Point mutations in a nanobody directed at a skate vascular cell adhesion protein 1-like sequence

The starting design is a 119-residue nanobody (VHH), modelled with all three CDR loops and part of its framework lying against a surface made largely of β-strands. The target is vascular cell adhesion protein 1-like from skates (Rajidae), and the sequence used may represent a single domain. All structures and changes in binding described here are computed from predicted interfaces, and none is measured.

Target sequence: MNFTYELTAELRDSGQELTCRVQLLTENQPRKAEGSLTLQVHYAPTGIDITAEPSATVREGQDVRLTCAADSSPAATIVWSKLSAGNWSVVAEDRAILHLSPALFGDTGMYRCEAGNKLGTITKEVEFHVQGAWVSL

Starting design: QVQLVESGGGLVQAGGSLRLSCGASGTIFSILMMGWYRQASGKQRELVASIASDGSPLYADSVKGRFTISRDNAKNTVYLQMNSLKPEDTAVYYCKAFVRLRGRYDQYWGQGTQVTVSS

Folding the sequences together gives this model.
């Protein structure tokens, strides 16, 4: 005897939830089952941005935060690097906010945020400056 | 917390123009990239345009040359100037922003504003 099934799939909530309905068509009484799952639409990083708080130029001793945000799904893993002697060196891994607390003269330089997931990577760079309190004008 | 409020949607004839605005309010340390997404009936939400904190824009291919994104960082507001509108631009347009909060950043969506382009 052949079994006949009807399968109906419906996307809801802006295409993020898939609902599947299965109906077994029997001689006497159809049986139904329903399930749903949340779809994760994955994409590589498409945008990246960096902000410095309070500023990209600060005095020695100030607390500074460099924040990197990337638009991706799954959320990107963030790696911070600093340019030193022509080479990029990792200064923080797996964190969107790089704290420079307190900011030191040696923290001056070019910083890179690399944001990646399994589908791709994107980078952005920012120049950061630390001025001495005694030499500020 | 953080709230994004869109305005400027409406009904317009094909070939016409609209300007969307989205203002961000709440407890905000800074705003990173902001952008516009749209969702036509029965379709997935798609990126239309985004703009980084330094003003660098990014556009979907379908709107290049017709739409212009801009932002006013002093007002925490992003704008979308939509010119040469087509019936296929009909959708709900959503504002999105990446916002730095205490100790982290997060993404926020507006409630959406309807844009309808009649033929």
């Amino acid at each position: 005897m052949n079994f006949t099934y009807e399968l109906t799939a419906e996307l809801r909530d802006s295409g993020q939830e898939l609902t599947c309905r299965v109906q077994l068509l029997t001689e006497n009484q159809p049986r139904k089952a329903e399930g749903s799952l949340t779809l994760q639409v994955h994409y590589a990083p498409t945008g990246i941005d960096i902000t410095a708080e309070p500023s990209a130029t600060v005095r020695e001793g100030q607390d500074v935060r460099l924040t990197c945000a990337a638009d991706s799904s799954p959320a990107a893993t963030i790696v911070w690097s600093k340019l030193s002697a022509g080479n990029w060196s990792v200064v923080a891994e797996d964190r969107a906010i790089l704290h420079l607390s307190p900011a030191l003269f040696g923290d001056t330089g070019m910083y890179r945020c690399e944001a990646g997931n399994k589908l791709g990577t994107i980078t952005k760079e920012v120049e950061f400056h630390v001025q001495g309190a005694w030499v500020s004008l | 917390q953080v709230q994004l409020v869109e305005s400027g949607g409406g009904l317009v004839q094909a070939g016409g123009s609209l300007r969307l605005s989205c203002g961000a309010s709440g407890t905000i340390f800074s705003i990173l990239m902001m952008g516009w997404y749209r969702q036509a009936s029965g379709k997935q939400r798609e990126l239309v345009a985004s703009i980084a904190s330094d003003g660098s824009p990014l556009y979907a291919d379908s709107v290049k040359g017709r739409f212009t994104i801009s932002r006013d960082n002093a007002k925490n507001t992003v704008y979308l100037q939509m010119n040469s509108l087509k019936p296929e631009d009909t959708a709900v347009y959503y504002c999105k922003a990446f916002v730095r909060l205490r100790g982290r950043y997060d993404q926020y969506w507006g409630q959406g504003t309807q844009v309808t382009v009649s033929s």

Numbering is sequential along each chain and follows no antibody scheme. In the binder's CDR1, Leu32 and Met33 lie against the target strands that carry Asp49 and Ala69. In CDR2, Ala52 and Ser53 also meet target Asp49, while Asp54 pairs with target Lys124. In CDR3, Lys96 and Arg100 form salt bridges with target Asp71 and Glu53, respectively, and Phe98 and Tyr105 rest along the target strand from Thr67 to Asp71. Each trial mutates the baseline, which is the best design so far.

Trial 1. M33F brings a large predicted loss in complex formation. Binder Met33 lies across target Gly47, Ile48, Asp49, Ala69 and Ala70, with a backbone hydrogen bond to Asp49, whereas the variant cannot be placed reliably. A rigid ring probably fails to fit where the flexible methionine adapts to the strands.

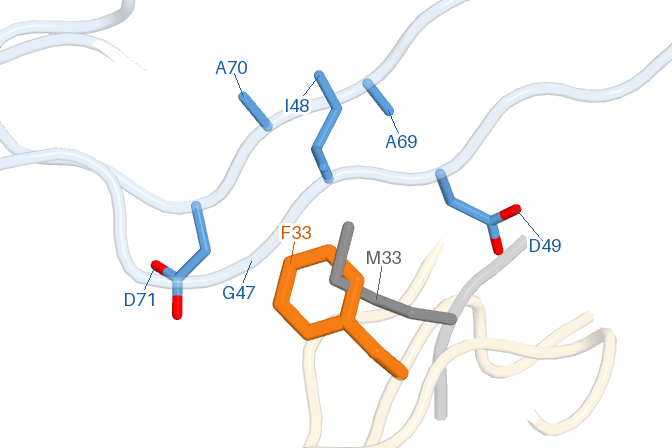
M33F beside target Gly47 to Asp49 and Ala69 to Asp71, with the old side chain in gray, the new one in orange and target residues in blue. Throughout, dashed lines are the polar contacts of just the one model drawn; some don't hold up in repeat predictions, and the text doesn't count them.

Trial 2. The A52K variant is severely impaired in modelled binding. Binder Ala52 sits against target Asp49, and no dependable complex emerges with lysine there. Although a positive charge might seem to suit the aspartate, the site likely lacks room for so long a side chain.

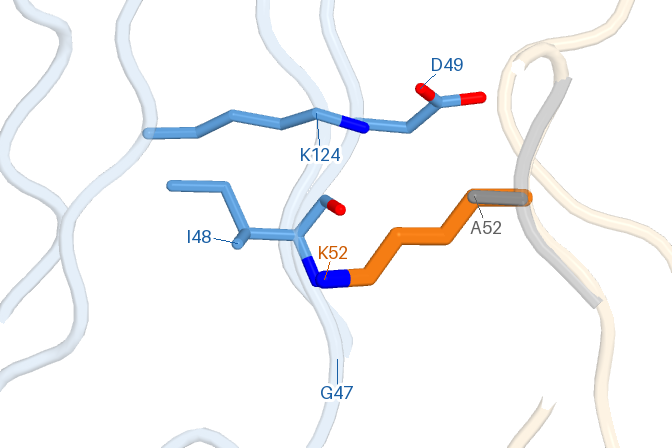
A52K, overlaid on the earlier pose, with target Gly47, Ile48, Asp49 and Lys124.

Trial 3. Of the baseline and the K96Y variant, the better predicted binder is the baseline, by a wide margin. Binder Lys96 forms a salt bridge with target Asp71, which a neutral, bulky tyrosine cannot reproduce. That may be why the variant's position on the target is uncertain.

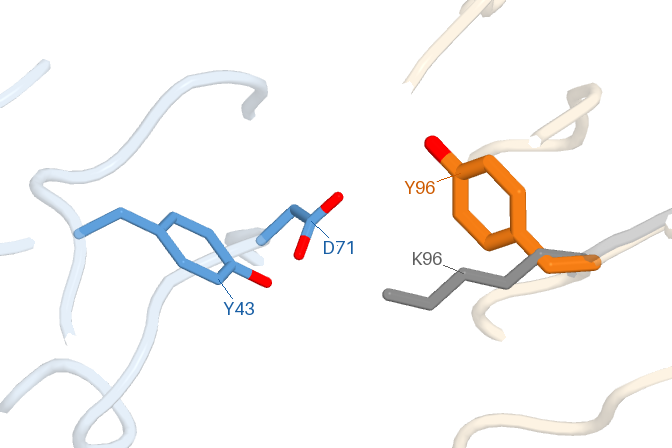
K96Y, overlaid on the earlier pose, with target Tyr43 and Asp71.

Trial 4. Under L58I, the computed affinity moves sharply upward, and the variant becomes the baseline. In CDR2, Leu58 only grazes target Thr46, whereas Ile58 makes a hydrophobic contact with target Ile122. The binder's framework also engages target Thr46, through a hydrogen bond from Tyr37 and packing by Leu47, and binder Met33 reaches target Asp71. In exchange, binder Ser30 loses its hydrogen bond to target Glu53, and binder Leu32 leaves target Ile50 and Thr51. The β-branched side chain appears to favor a shifted seating of the nanobody, so the benefit may extend beyond its own contact.

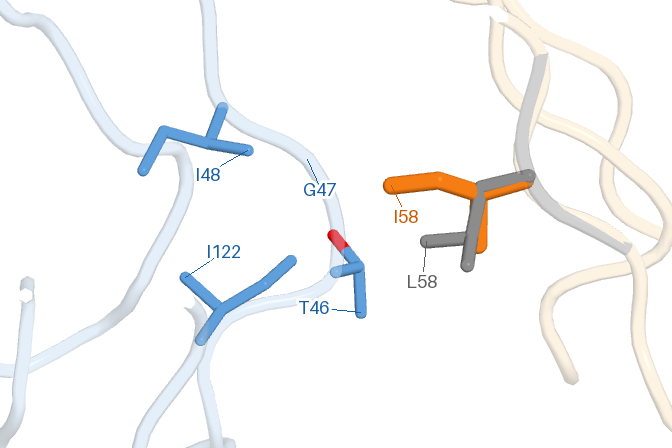
L58I, with the earlier binder overlaid on the new pose, near target Thr46, Gly47, Ile48 and Ile122.

Trial 5. For the binder carrying S53T, predicted association is disfavored relative to the baseline. Thr53 keeps the backbone and side-chain hydrogen bonds that serine makes to target Asp49 and adds packing there. Elsewhere, binder Ser50 gains a hydrogen bond to the target Thr46 backbone, and binder Arg100 meets target Ala69. However, binder Leu32, Met33 and Ser56 lose their respective contacts with target Asp49, Asp71 and Lys124, suggesting that the extra methyl group disturbs the surrounding fit.

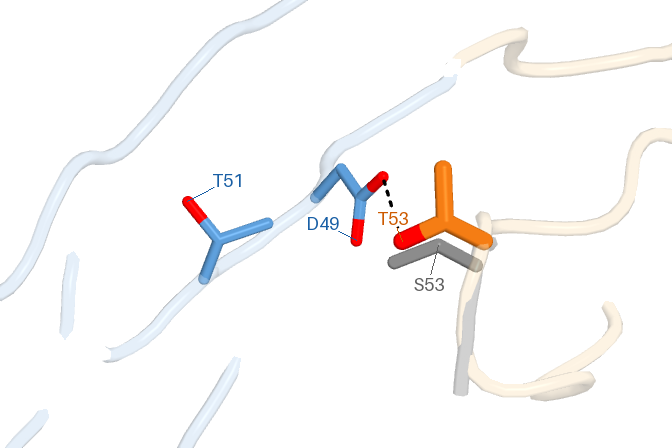
S53T with target Asp49 and Thr51.

Trial 6. M33G, compared with the baseline, is predicted to reduce affinity greatly. Binder Met33 now spans target Gly47 to Asp49 as well as Ala70 and Asp71, and the glycine variant finds no convincing placement. Removing the side chain presumably empties this patch and may also loosen CDR1.

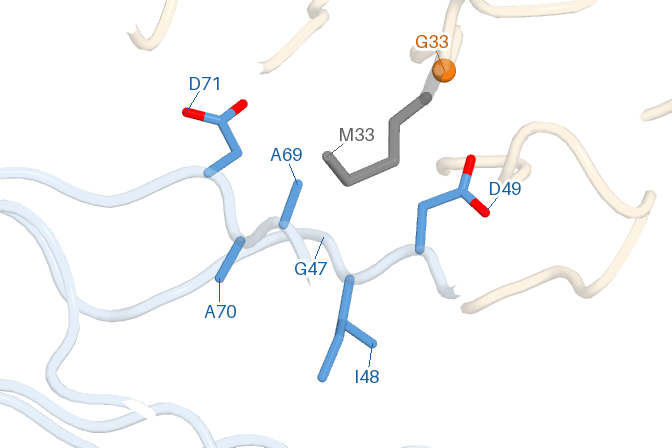
M33G, overlaid on the earlier pose, with target Gly47 to Asp49 and Ala69 to Asp71.

Trial 7. The computed consequence of L32Y for complex formation is a loss. Binder Leu32 rests against target Asp49, while Tyr32 makes no consistent contact with the target. The ring seems unable to take over the leucine's packing, and a new hydrogen bond from binder Ser50 to the target Thr46 backbone does not compensate.

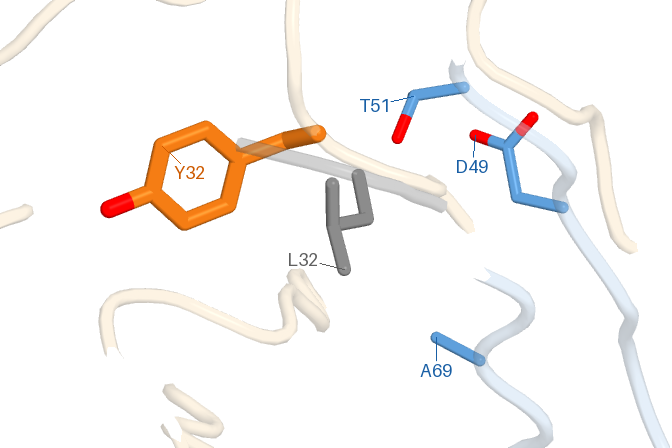
L32Y with target Asp49, Thr51 and Ala69.

Trial 8. In predicted binding, the K96S variant is heavily impaired. In the baseline, binder Lys96 hydrogen-bonds to target Tyr43 as well as pairing with Asp71. Serine is short and uncharged, and the variant gives no trustworthy complex. Since large and small neutral replacements both fare badly, the charge and reach of lysine probably matter.

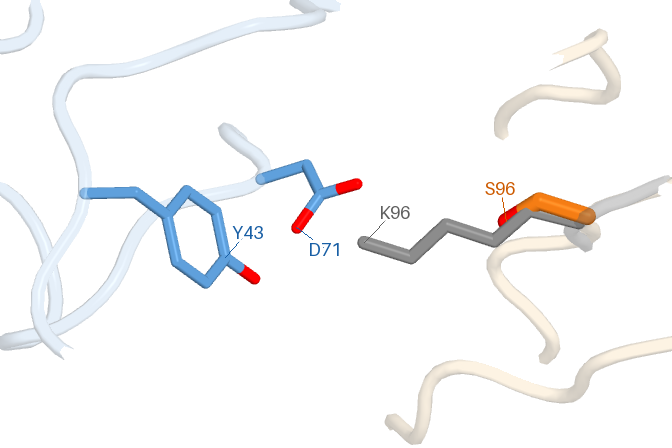
K96S, overlaid on the earlier pose, with target Tyr43 and Asp71.

Trial 9. Between the L32I variant and the baseline, the baseline is expected to bind far better. Binder Leu32 contacts target Asp49, but its isomer leaves the binding mode unresolved. Branching nearer the backbone may disturb CDR1, although the contacts do not explain so large an effect.

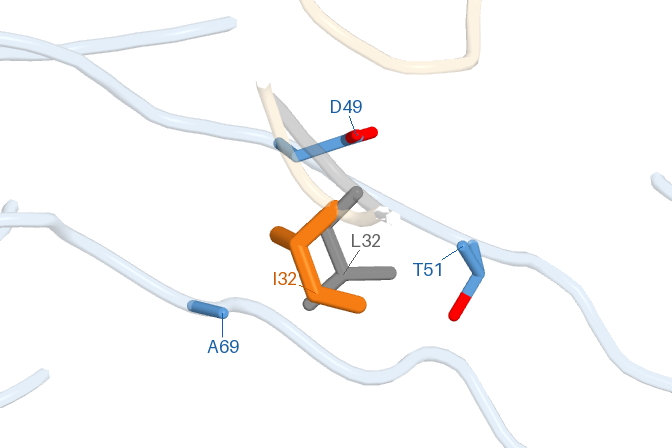
L32I, overlaid on the earlier pose, with target Asp49, Thr51 and Ala69.

Trial 10. Under R100Y, the modelled affinity stays about level, and the baseline is retained. Binder Arg100 forms a salt bridge with target Glu53, whereas Tyr100 lies against target Thr67, Ala69 and Ala96. Binder Ser50 gains its bond to the target Thr46 backbone, while binder Leu32 loses target Asp49 and binder Met33 loses target Ala70 and Asp71. The gains and losses appear to cancel, which suggests that this salt bridge is replaceable.

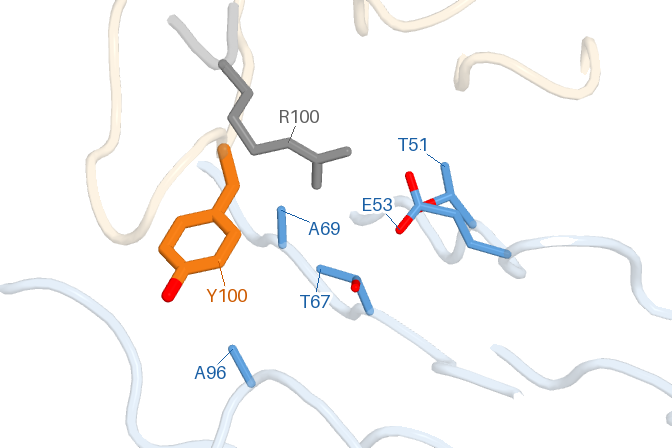
R100Y with target Thr51, Glu53, Thr67, Ala69 and Ala96.

Trial 11. With A52F, computed association is strongly disfavored relative to the baseline. The methyl group of binder Ala52 fits against target Asp49, and the phenylalanine variant has no well-defined position. Taken with the lysine result, this points to a limit on size, whether the side chain is charged or hydrophobic.

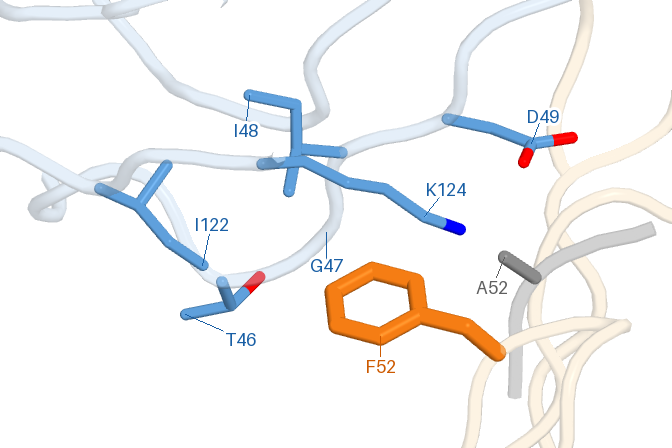
A52F with target Thr46 to Asp49, Ile122 and Lys124.

Trial 12. Q107E is predicted to lower affinity compared with the baseline. In CDR3, Gln107 hydrogen-bonds to target Tyr43. Glu107 loses that bond and brings a negative charge near target Asp71, and binder Leu47 no longer touches target Thr46. Because the two side chains are similar in shape, charge repulsion is a plausible cause.

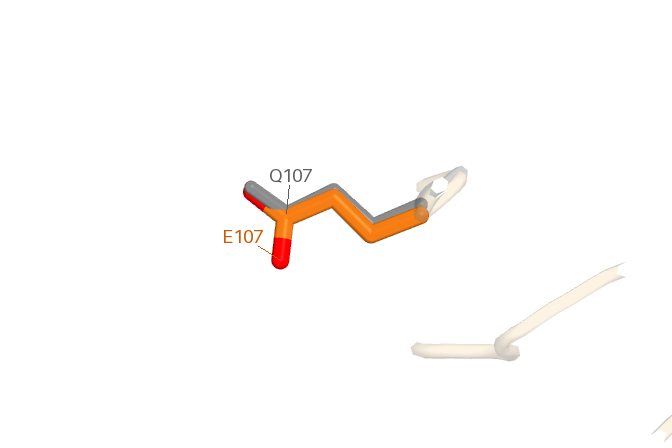
Q107E, with the earlier binder overlaid on the new pose and no target residue near enough to draw.

Trial 13. D54L leads to a large loss in modelled complex formation. Binder Asp54 pairs with target Lys124, and the leucine variant cannot be positioned with confidence. A hydrophobic side chain would deprive the lysine of its countercharge, which may account for the result.

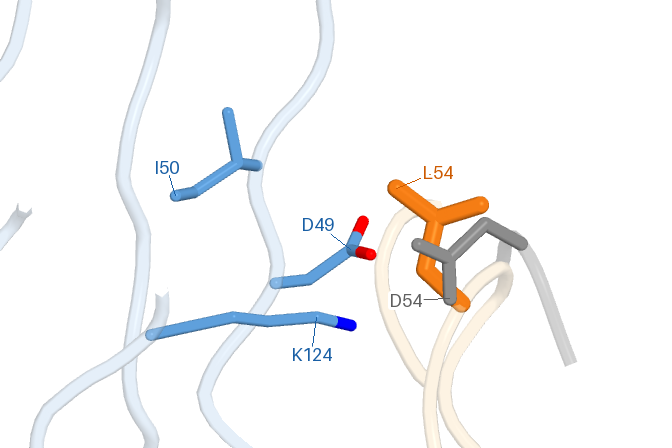
D54L with target Asp49, Ile50 and Lys124.

Trial 14. Predicted binding of the L32R variant is greatly impaired. Binder Leu32 lies against target Asp49, so arginine could in principle form a salt bridge, yet no reliable complex results. With tyrosine and isoleucine also disfavored, the position seems to depend on the particular shape of leucine.

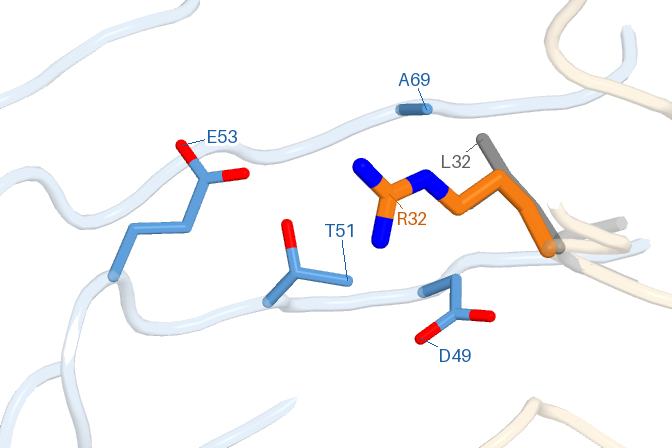
L32R, overlaid on the earlier pose, with target Asp49, Thr51, Glu53 and Ala69.

Trial 15. Of the baseline and the D54Q variant, the baseline is by far the better computed binder. Glutamine can form hydrogen bonds but cannot preserve the salt bridge from binder Asp54 to target Lys124, and the variant's placement is doubtful. Alongside D54L, this suggests a need for the negative charge or short length of aspartate, beyond polarity alone.

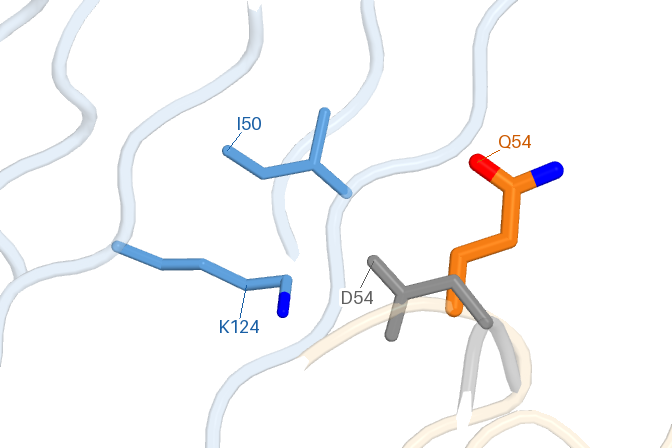
D54Q, overlaid on the earlier pose, with target Ile50 and Lys124.

Trial 16. Under M33I, the predicted affinity rises, and the mutation joins L58I in the baseline. Binder Ile33 keeps methionine's contacts with target Gly47, Ile48 and Asp49 but gives up Ala70 and Asp71. Binder Ser50 gains a hydrogen bond to the target Thr46 backbone, although that bond also appears in variants that do not improve. The contacts therefore leave the gain partly unexplained. A compact, less flexible hydrophobic side chain may settle more readily against the strand.

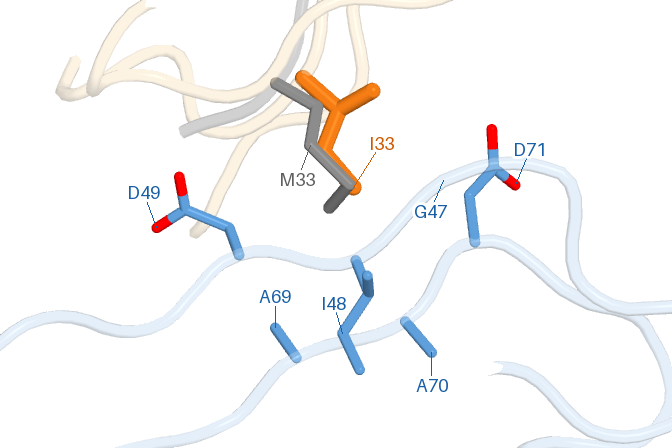
M33I with target Gly47 to Asp49 and Ala69 to Asp71.

Trial 17. For the binder carrying F98L, association is expected to be much less favorable than for the baseline. Binder Phe98 covers target Ala70 and Asp71, and the leucine variant yields no credible arrangement. The broad, flat ring probably suits this stretch of strand in a way that a smaller, branched side chain does not.

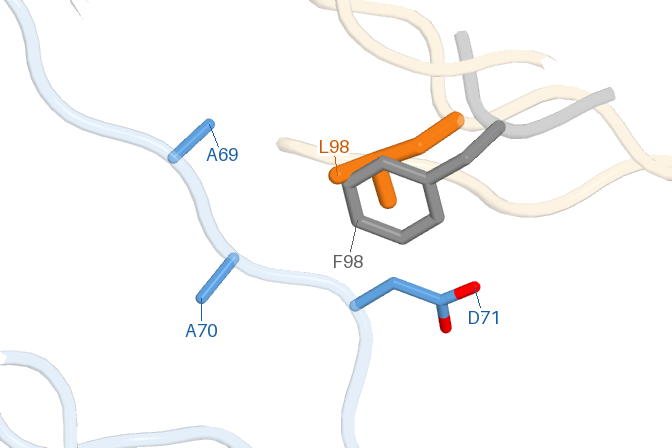
F98L with target Ala69, Ala70 and Asp71.

The best design overall carries M33I and L58I. It is predicted to bind far better than the starting design, and its interface is modelled with moderate confidence.

Final design: QVQLVESGGGLVQAGGSLRLSCGASGTIFSILIMGWYRQASGKQRELVASIASDGSPIYADSVKGRFTISRDNAKNTVYLQMNSLKPEDTAVYYCKAFVRLRGRYDQYWGQGTQVTVSS

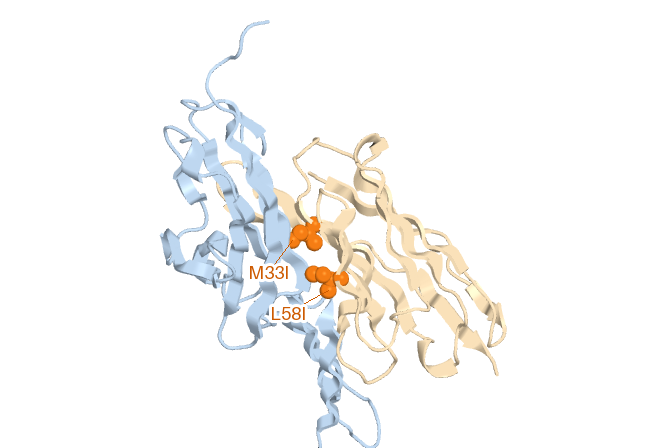
The whole final complex, with the target in pale blue, the binder in pale orange and the side chains changed by M33I and L58I as orange spheres.

Against this target, the predictions favor a close fit along the strand from Thr46 to Asp49 and beside Ile122. Among the binder residues tried, that means isoleucine at 58, a medium-sized aliphatic side chain such as isoleucine at 33, leucine at 32, a small alanine at 52 and a hydrogen-bonding serine at 53. They also favor complementary charges, with binder Asp54 facing target Lys124 and binder Lys96 facing target Asp71, and an aromatic ring at binder position 98 over target Ala70 and Asp71. Binder position 100 accepts arginine or tyrosine about equally. The changes to avoid in the binder are added bulk at 52 or 53, glycine or phenylalanine at 33, loss of the charge at 54 or 96, and an acidic side chain at 107, near target Asp71.